# Substitutions in a nanobody designed against an FMN-binding protein

The target is an FMN-binding protein from Gammaproteobacteria, possibly a single domain of it: MVREILGHKLGALRVRYWPRNGRSAWILEETGKEQPITVGLVVENGRLLRLSVLIYRESRGDEVRHPFFTDQFKGARLNGTRLDRSIDGVSGATLSVRALTRLAALALYFAGELP

The starting nanobody, numbered sequentially along its chain, is: QVQLQESGGGLVQAGGSLRLSCAASGGTISRYGLAWFRQAPGKAREFAAGITWDGRYTDYEDSVKGRFTISRDNAKNTMYLQMNSLKPEDTAVYYCAATRGPGNIIFVNDPGYSYWGKGTQVTVSS

Every structure and effect described here is a computational prediction, assessed where the two proteins meet, and none has been measured.

## Variant 1: Gly112Leu

What is the call on Gly112Leu against the baseline, the best design so far: keep, cut, or indifferent?

Result: Cut; predicted binding worsens sharply. Gly112, in the binder's CDR3 loop, only grazes the target's Tyr17. With leucine there, the binder cannot be placed reliably. The site may lack room, or the loop may need a backbone shape that glycine adopts easily.

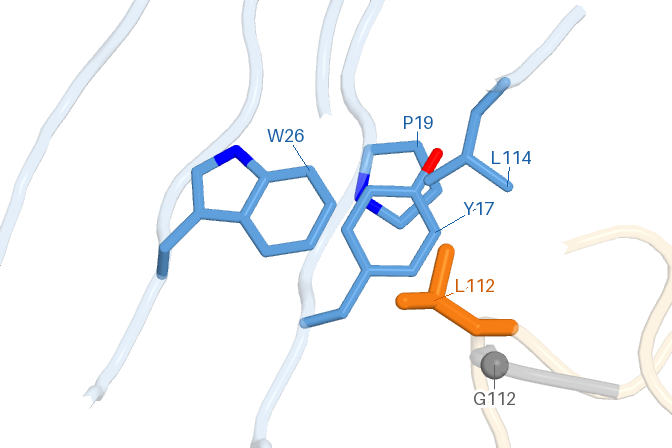
Gly112Leu is overlaid on the baseline's pose near Tyr17 and Trp26, with the old side chain gray, the new one orange and target residues blue. Here and below, any dashes link polar atoms that lie close in one sampled model; some don't hold up in repeat predictions, and the text doesn't count them.

## Variant 2: Tyr57Trp + Phe107Tyr

True or false: relative to the baseline, Tyr57Trp + Phe107Tyr favors binding.

Result: False; it is predicted to disfavor binding strongly. Tyr57 in CDR2 rests on the target's Gly11 and Ala12, and Phe107 in CDR3 on its Val15 and Tyr17. Both side chains grow, and no dependable pose emerges. Either could be responsible.

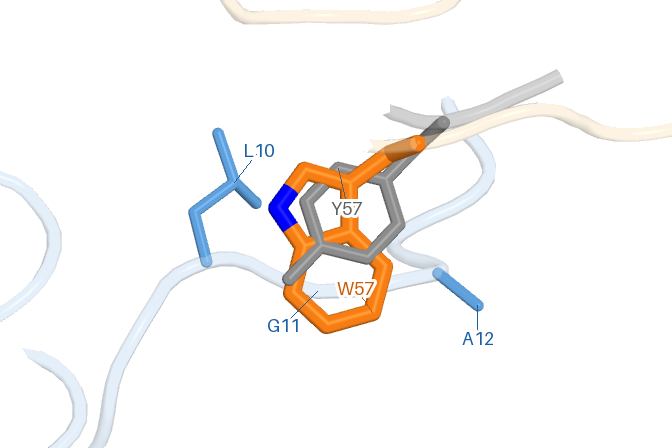
Tyr57Trp is shown with the target's Leu10, Gly11 and Ala12.

## Variant 3: Tyr57Lys + Asn109Ser

Does the binder bind better or worse after Tyr57Lys + Asn109Ser?

Result: Much worse, by prediction. Lysine replaces the ring lying against the target's Gly11 and Ala12 with a flexible, charged chain. Serine shortens CDR3's Asn109, which touches the target's Arg16 and hydrogen-bonds to its Tyr17 backbone. The pose becomes uncertain, and this pair cannot separate the causes.

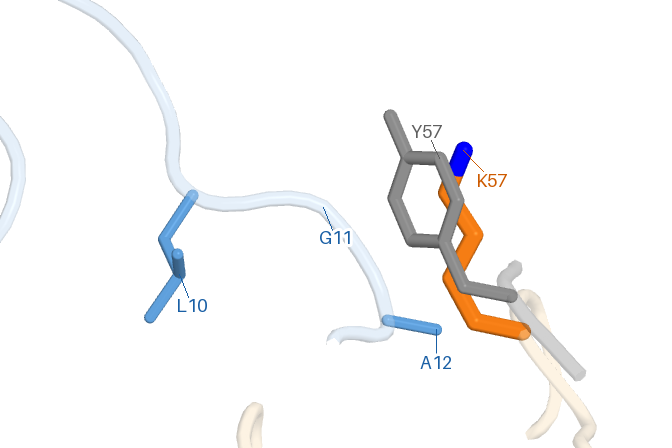
Tyr57Lys is shown beside the target's Leu10, Gly11 and Ala12.

## Variant 4: Pro102Asn

Does Pro102Asn retain, exceed, or fall short of the baseline's binding?

Result: It falls far short in the model. Pro102 in CDR3 sits against Phe110 on a target helix, and the asparagine variant has no trustworthy pose. Proline offers a nonpolar ring and restrains the backbone, and losing either property could explain the drop.

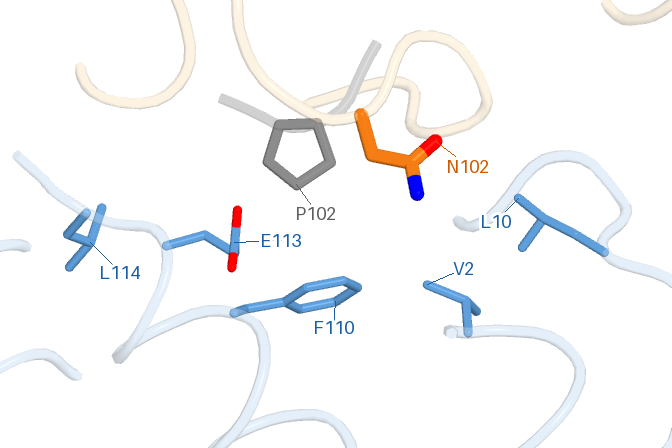
Pro102Asn appears with the target's Leu10, Phe110 and Leu114.

## Variant 5: Gly112Glu

Does Gly112Glu weaken or strengthen the binder's grip?

Result: It greatly weakens the predicted grip. The light touch on the target's Tyr17 gives way to an unresolved pose. A charged side chain fails as the nonpolar leucine did, suggesting that the trouble lies in replacing glycine itself.

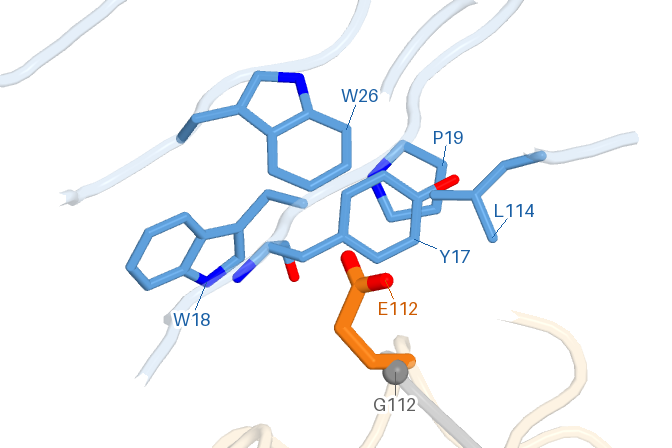
Gly112Glu is laid onto the baseline's pose near the target's Tyr17, Trp18 and Pro19.

## Variant 6: Gly101Phe + Val108Ile

True or false: Gly101Phe + Val108Ile outperforms the baseline.

Result: False; the two roughly tie in predicted binding, and the baseline stays. In CDR3, Gly101 just brushes the target's Leu114, whereas Phe101 reaches Tyr17, Trp26, Glu113 and Leu114. Ile108 keeps valine's contacts with the target's Arg14 and Arg16 and its backbone hydrogen bond with Val15. However, the binder's Pro102 leaves the target's Phe110, which may offset the new packing.

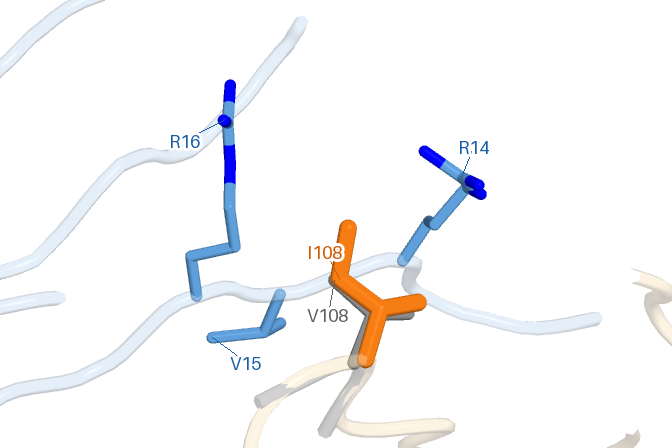
Val108Ile is shown with the target's Arg14, Val15 and Arg16.

## Variant 7: Asp59Ala + Gly112Tyr

Keep, cut, or indifferent: what about Asp59Ala + Gly112Tyr?

Result: Cut; computed binding drops steeply. Alanine removes the charge with which CDR2's Asp59 forms a salt bridge to the target's Arg14, and tyrosine adds bulk beside the target's Tyr17. No convincing pose remains. Since other replacements of Gly112 fail alone, this does not establish the salt bridge's worth.

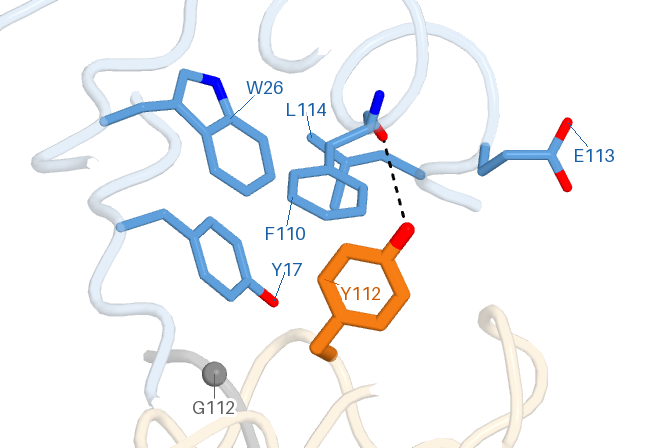
Gly112Tyr appears with the target's Tyr17, Trp26 and Leu114.

## Variant 8: Ile105Phe + Asn109Asp

True or false: Ile105Phe + Asn109Asp favors binding over the baseline.

Result: False; modelled binding is far poorer, with no reliable placement. Ile105 in CDR3 nestles against the target's Leu13, Val15 and Phe110, where a ring may be too large. Aspartate at 109 might seem suited to the target's Arg16, but its side chain cannot donate a hydrogen bond to the Tyr17 backbone as asparagine's can. Neither explanation is tested separately.

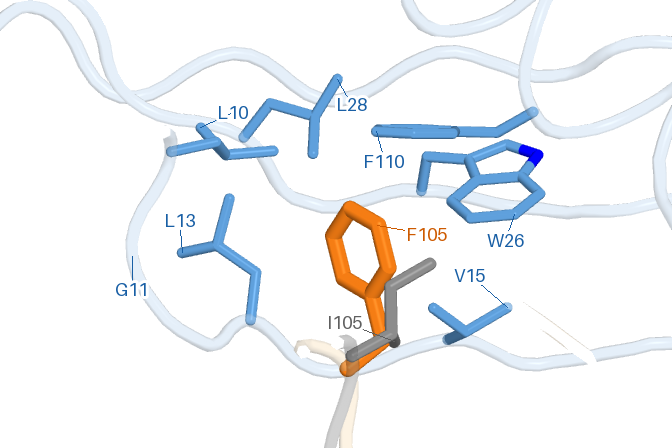
Ile105Phe is shown among the target's Leu13, Val15 and Phe110.

## Variant 9: Asn109Ser

Is binding better or worse after Asn109Ser alone?

Result: Far worse, as predicted, and the pose is again uncertain. Serine is probably too short to reproduce asparagine's contact with the target's Arg16 and its hydrogen bond to the Tyr17 backbone. This substitution is enough to account for variant 3, leaving the effect of Tyr57Lys unknown.

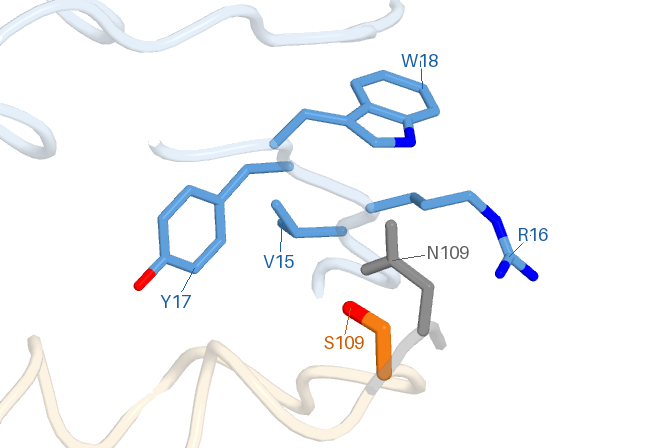
Asn109Ser appears with the target's Val15, Arg16, Tyr17 and Trp18.

## Variant 10: Tyr57Phe + Pro102Tyr

Does Tyr57Phe + Pro102Tyr retain, exceed, or fall short of the baseline's binding?

Result: It is predicted to fall short. The binder loses a hydroxyl from the ring against the target's Gly11 and Ala12, and swaps the compact proline against Phe110 for a large aromatic. The pose is not dependable. That fits a preference for proline at 102, though Phe57 may contribute.

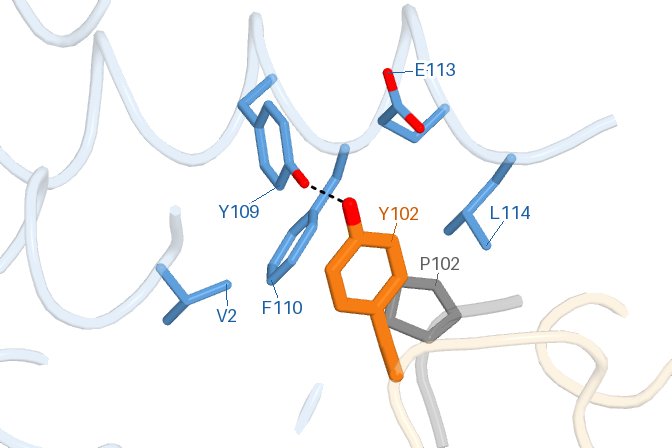
Pro102Tyr is shown with the target's Tyr109, Phe110 and Leu114.

## Variant 11: Phe107Leu

Does Phe107Leu weaken or strengthen the grip?

Result: It strengthens the predicted grip and becomes the baseline. Leucine keeps phenylalanine's contacts with Val15 and Tyr17 on the target's strand, while its neighbors shift. The binder's Pro102 gains the target's Trp26, Ile105 gains Leu10, and Pro111 moves from Pro19 to Trp18. The binder's Tyr57 leaves Ala12, and its Ile106 loses a backbone hydrogen bond with Leu13. A smaller nonpolar side chain may let the loop settle more comfortably.

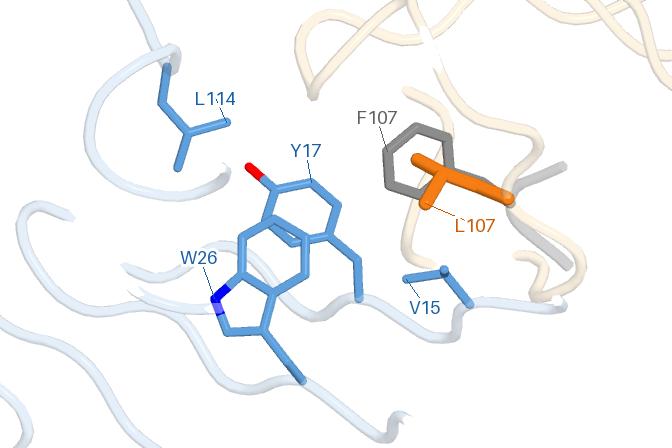
Phe107Leu appears with the target's Val15, Tyr17 and Trp26.

## Variant 12: Ile105Val

True or false: Ile105Val outperforms the new baseline.

Result: True; it is expected to bind better, and it is carried forward with Leu107. In this baseline, Ile105 touches the target's Leu10, Val15 and Phe110. Valine keeps the latter two and exchanges Leu10 for Leu13. It remains branched and nonpolar but is one carbon smaller, which plausibly fits this hydrophobic patch better.

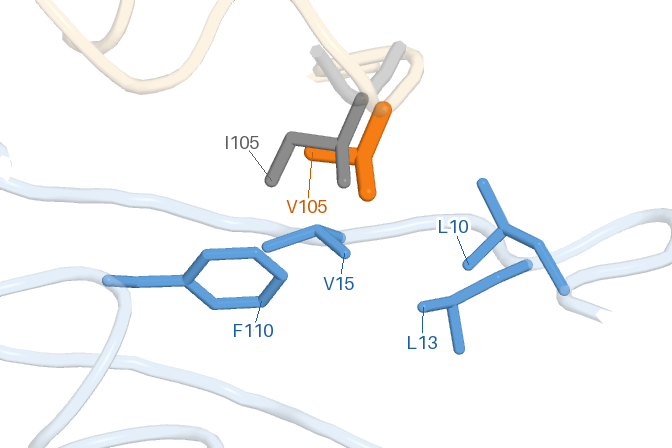
Ile105Val is shown among the target's Leu10, Leu13, Val15 and Phe110.

## Variant 13: Val108Phe + Gly112Ile

What is the call on Val108Phe + Gly112Ile: keep, cut, or indifferent?

Result: Cut; predicted binding is far weaker. In the baseline, Val108 lies against the target's Arg14 and Arg16 and shares a backbone hydrogen bond with Val15, while Gly112 now makes one with Tyr17. With both enlarged, no credible pose is found. Earlier variants cast suspicion on position 112.

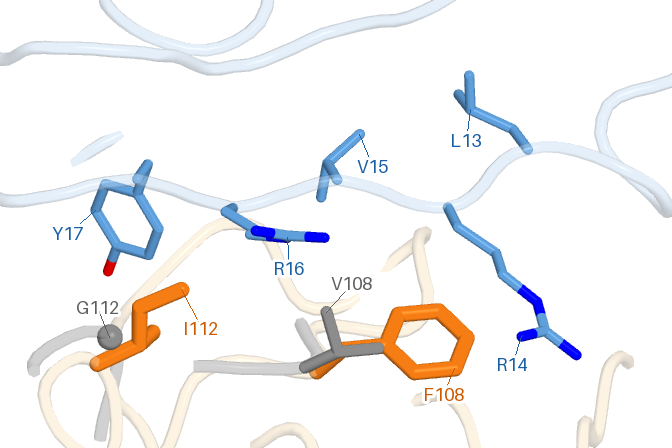
Val108Phe + Gly112Ile is shown with the target's Arg14, Val15, Arg16 and Tyr17.

## Variant 14: Val108Phe

True or false: Val108Phe alone favors binding relative to the baseline.

Result: False; computed binding is essentially unaffected, and the baseline stays. Phe108 gives up the target's Arg16 but keeps Arg14 and the backbone hydrogen bond with Val15. The position appears to tolerate bulk, which points to Gly112Ile as the problem in the previous pair.

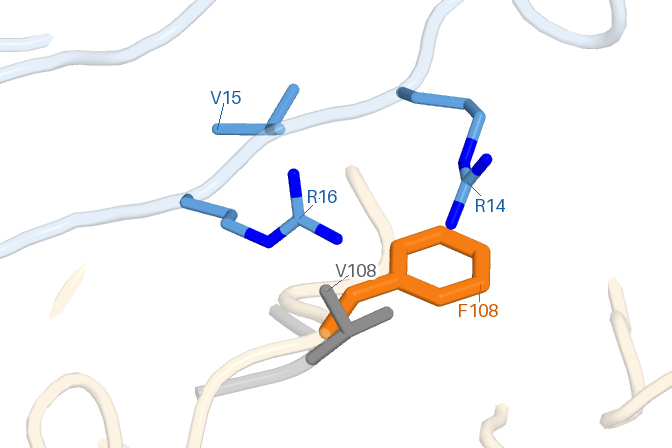
Val108Phe appears with the target's Arg14, Val15 and Arg16.

## Variant 15: Thr99Ile

Does the binder bind better or worse after Thr99Ile?

Result: Worse, according to the prediction. Thr99 in CDR3 only skims the target's Tyr17, whereas isoleucine packs against Tyr17, Leu114 and Pro115. The binder's Asn104 gains contact with the target's Val2 and a backbone hydrogen bond with Leu13. But its Pro102 trades Trp26 for Leu114, and its framework Tyr60 loses a backbone hydrogen bond to Arg14. The added contacts may come at the price of a less favorable overall fit.

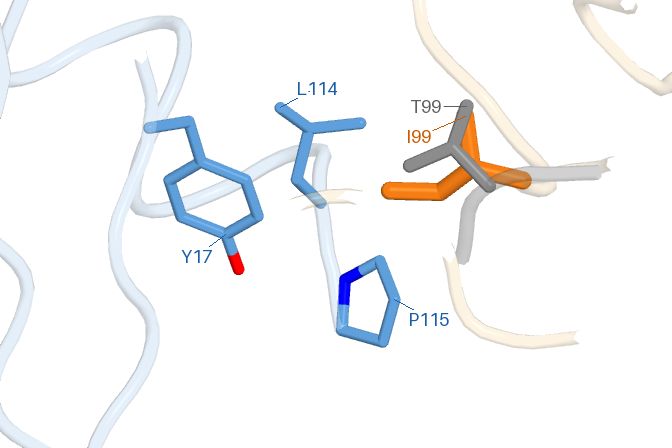
Thr99Ile is shown with the target's Tyr17, Leu114 and Pro115.

## Variant 16: Ile106Val + Val108Phe

Does Ile106Val + Val108Phe retain, exceed, or fall short of the baseline's binding?

Result: It exceeds it in the model, and both substitutions join the baseline. These CDR3 residues keep their backbone hydrogen bonds with the target's Val15, and Phe108 again touches Arg14 but not Arg16. Because Val108Phe alone makes little difference, the gain seems to require Val106, by itself or together with Phe108. The contacts do not reveal why.

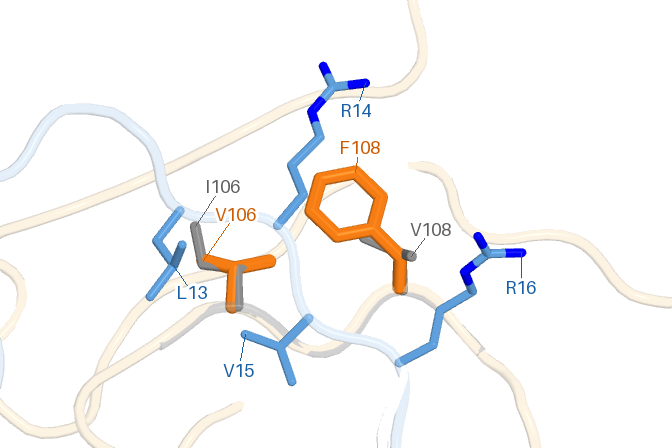
Ile106Val + Val108Phe appears with the target's Leu13, Arg14, Val15 and Arg16.

## Variant 17: Leu107Phe

Does Leu107Phe weaken or strengthen the grip?

Result: It weakens the predicted grip severely. The restored ring keeps the target's Val15 and Tyr17 and adds Trp26, and the binder's Pro102 gains Glu113. Yet the binder's Val105 leaves the target's Leu13, and backbone hydrogen bonds disappear between Val106 and the target's Val15 and between Tyr60 and the target's Arg14. The larger side chain seems to push the loop off the strand, consistent with variant 11.

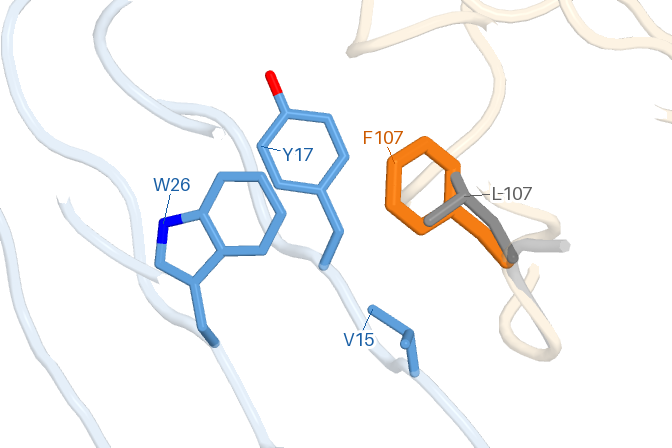
Leu107Phe is shown with the target's Val15, Tyr17 and Trp26.

## Variant 18: Gly112Ile

True or false: Gly112Ile outperforms the baseline.

Result: False; it is predicted to underperform by a wide margin. Glycine lightly touches the target's Tyr17, and isoleucine leaves the binder without a reliable pose. Every variant replacing Gly112 fares poorly, supporting a need for its small size or backbone freedom.

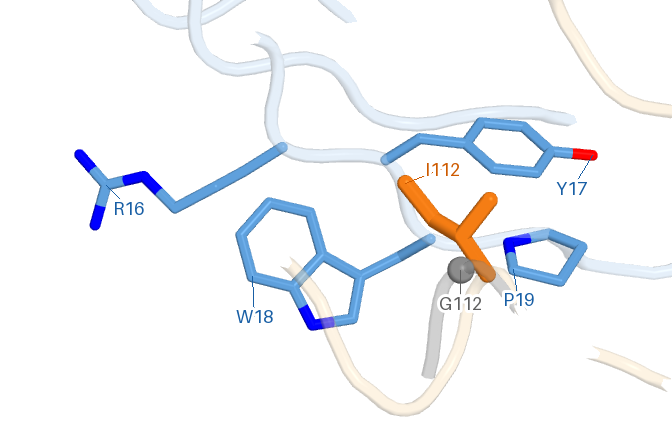
Gly112Ile is overlaid on the baseline's pose near the target's Arg16, Tyr17 and Trp18.

## The final design and what the target wants

The best design is variant 16, carrying Ile105Val + Ile106Val + Phe107Leu + Val108Phe. It is predicted to bind far better than the start, although its modelled interface is only moderately confident.

Its sequence is: QVQLQESGGGLVQAGGSLRLSCAASGGTISRYGLAWFRQAPGKAREFAAGITWDGRYTDYEDSVKGRFTISRDNAKNTMYLQMNSLKPEDTAVYYCAATRGPGNVVLFNDPGYSYWGKGTQVTVSS

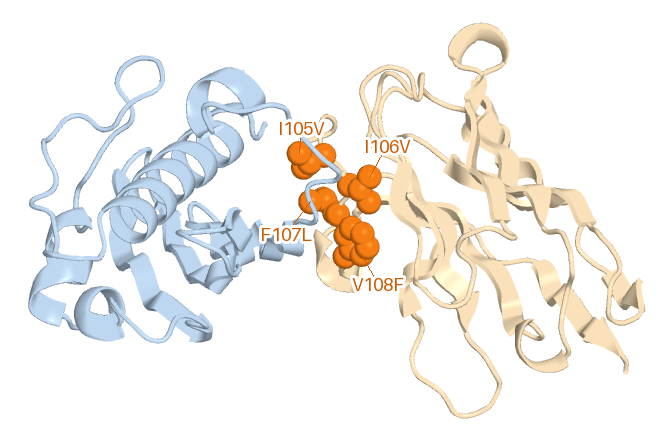
The final complex shows the target in pale blue, the binder in pale orange and the side chains that differ from the start as orange spheres.

The predictions favor a CDR3 that runs along the target's strand, with the backbones of binder residues 106 and 108 hydrogen-bonded to its Val15. Modest aliphatic side chains suit this stretch: valine at 105 against the target's Leu13, Val15 and Phe110, and leucine at 107 against its Val15 and Tyr17. Position 108, beside the target's Arg14, is more permissive, and the best design pairs phenylalanine there with valine at 106.

They also favor keeping the binder's Pro102 against the target's Trp26 and Phe110, Asn109 bonded to the Tyr17 backbone, and glycine at 112. The binder's Asp59 and Asp62 form salt bridges with the target's Arg14, and its Tyr60 adds a backbone hydrogen bond there. Its Tyr57 rests on the target's Leu10, and its Pro111 on Trp18. No variant isolates the value of these supporting residues.

The choices to avoid, by these predictions, are a side chain at 112, serine at 109, asparagine at 102, phenylalanine at 107 and isoleucine at 99. Extra packing is not favored when it costs the backbone hydrogen bonds that hold the binder against the target.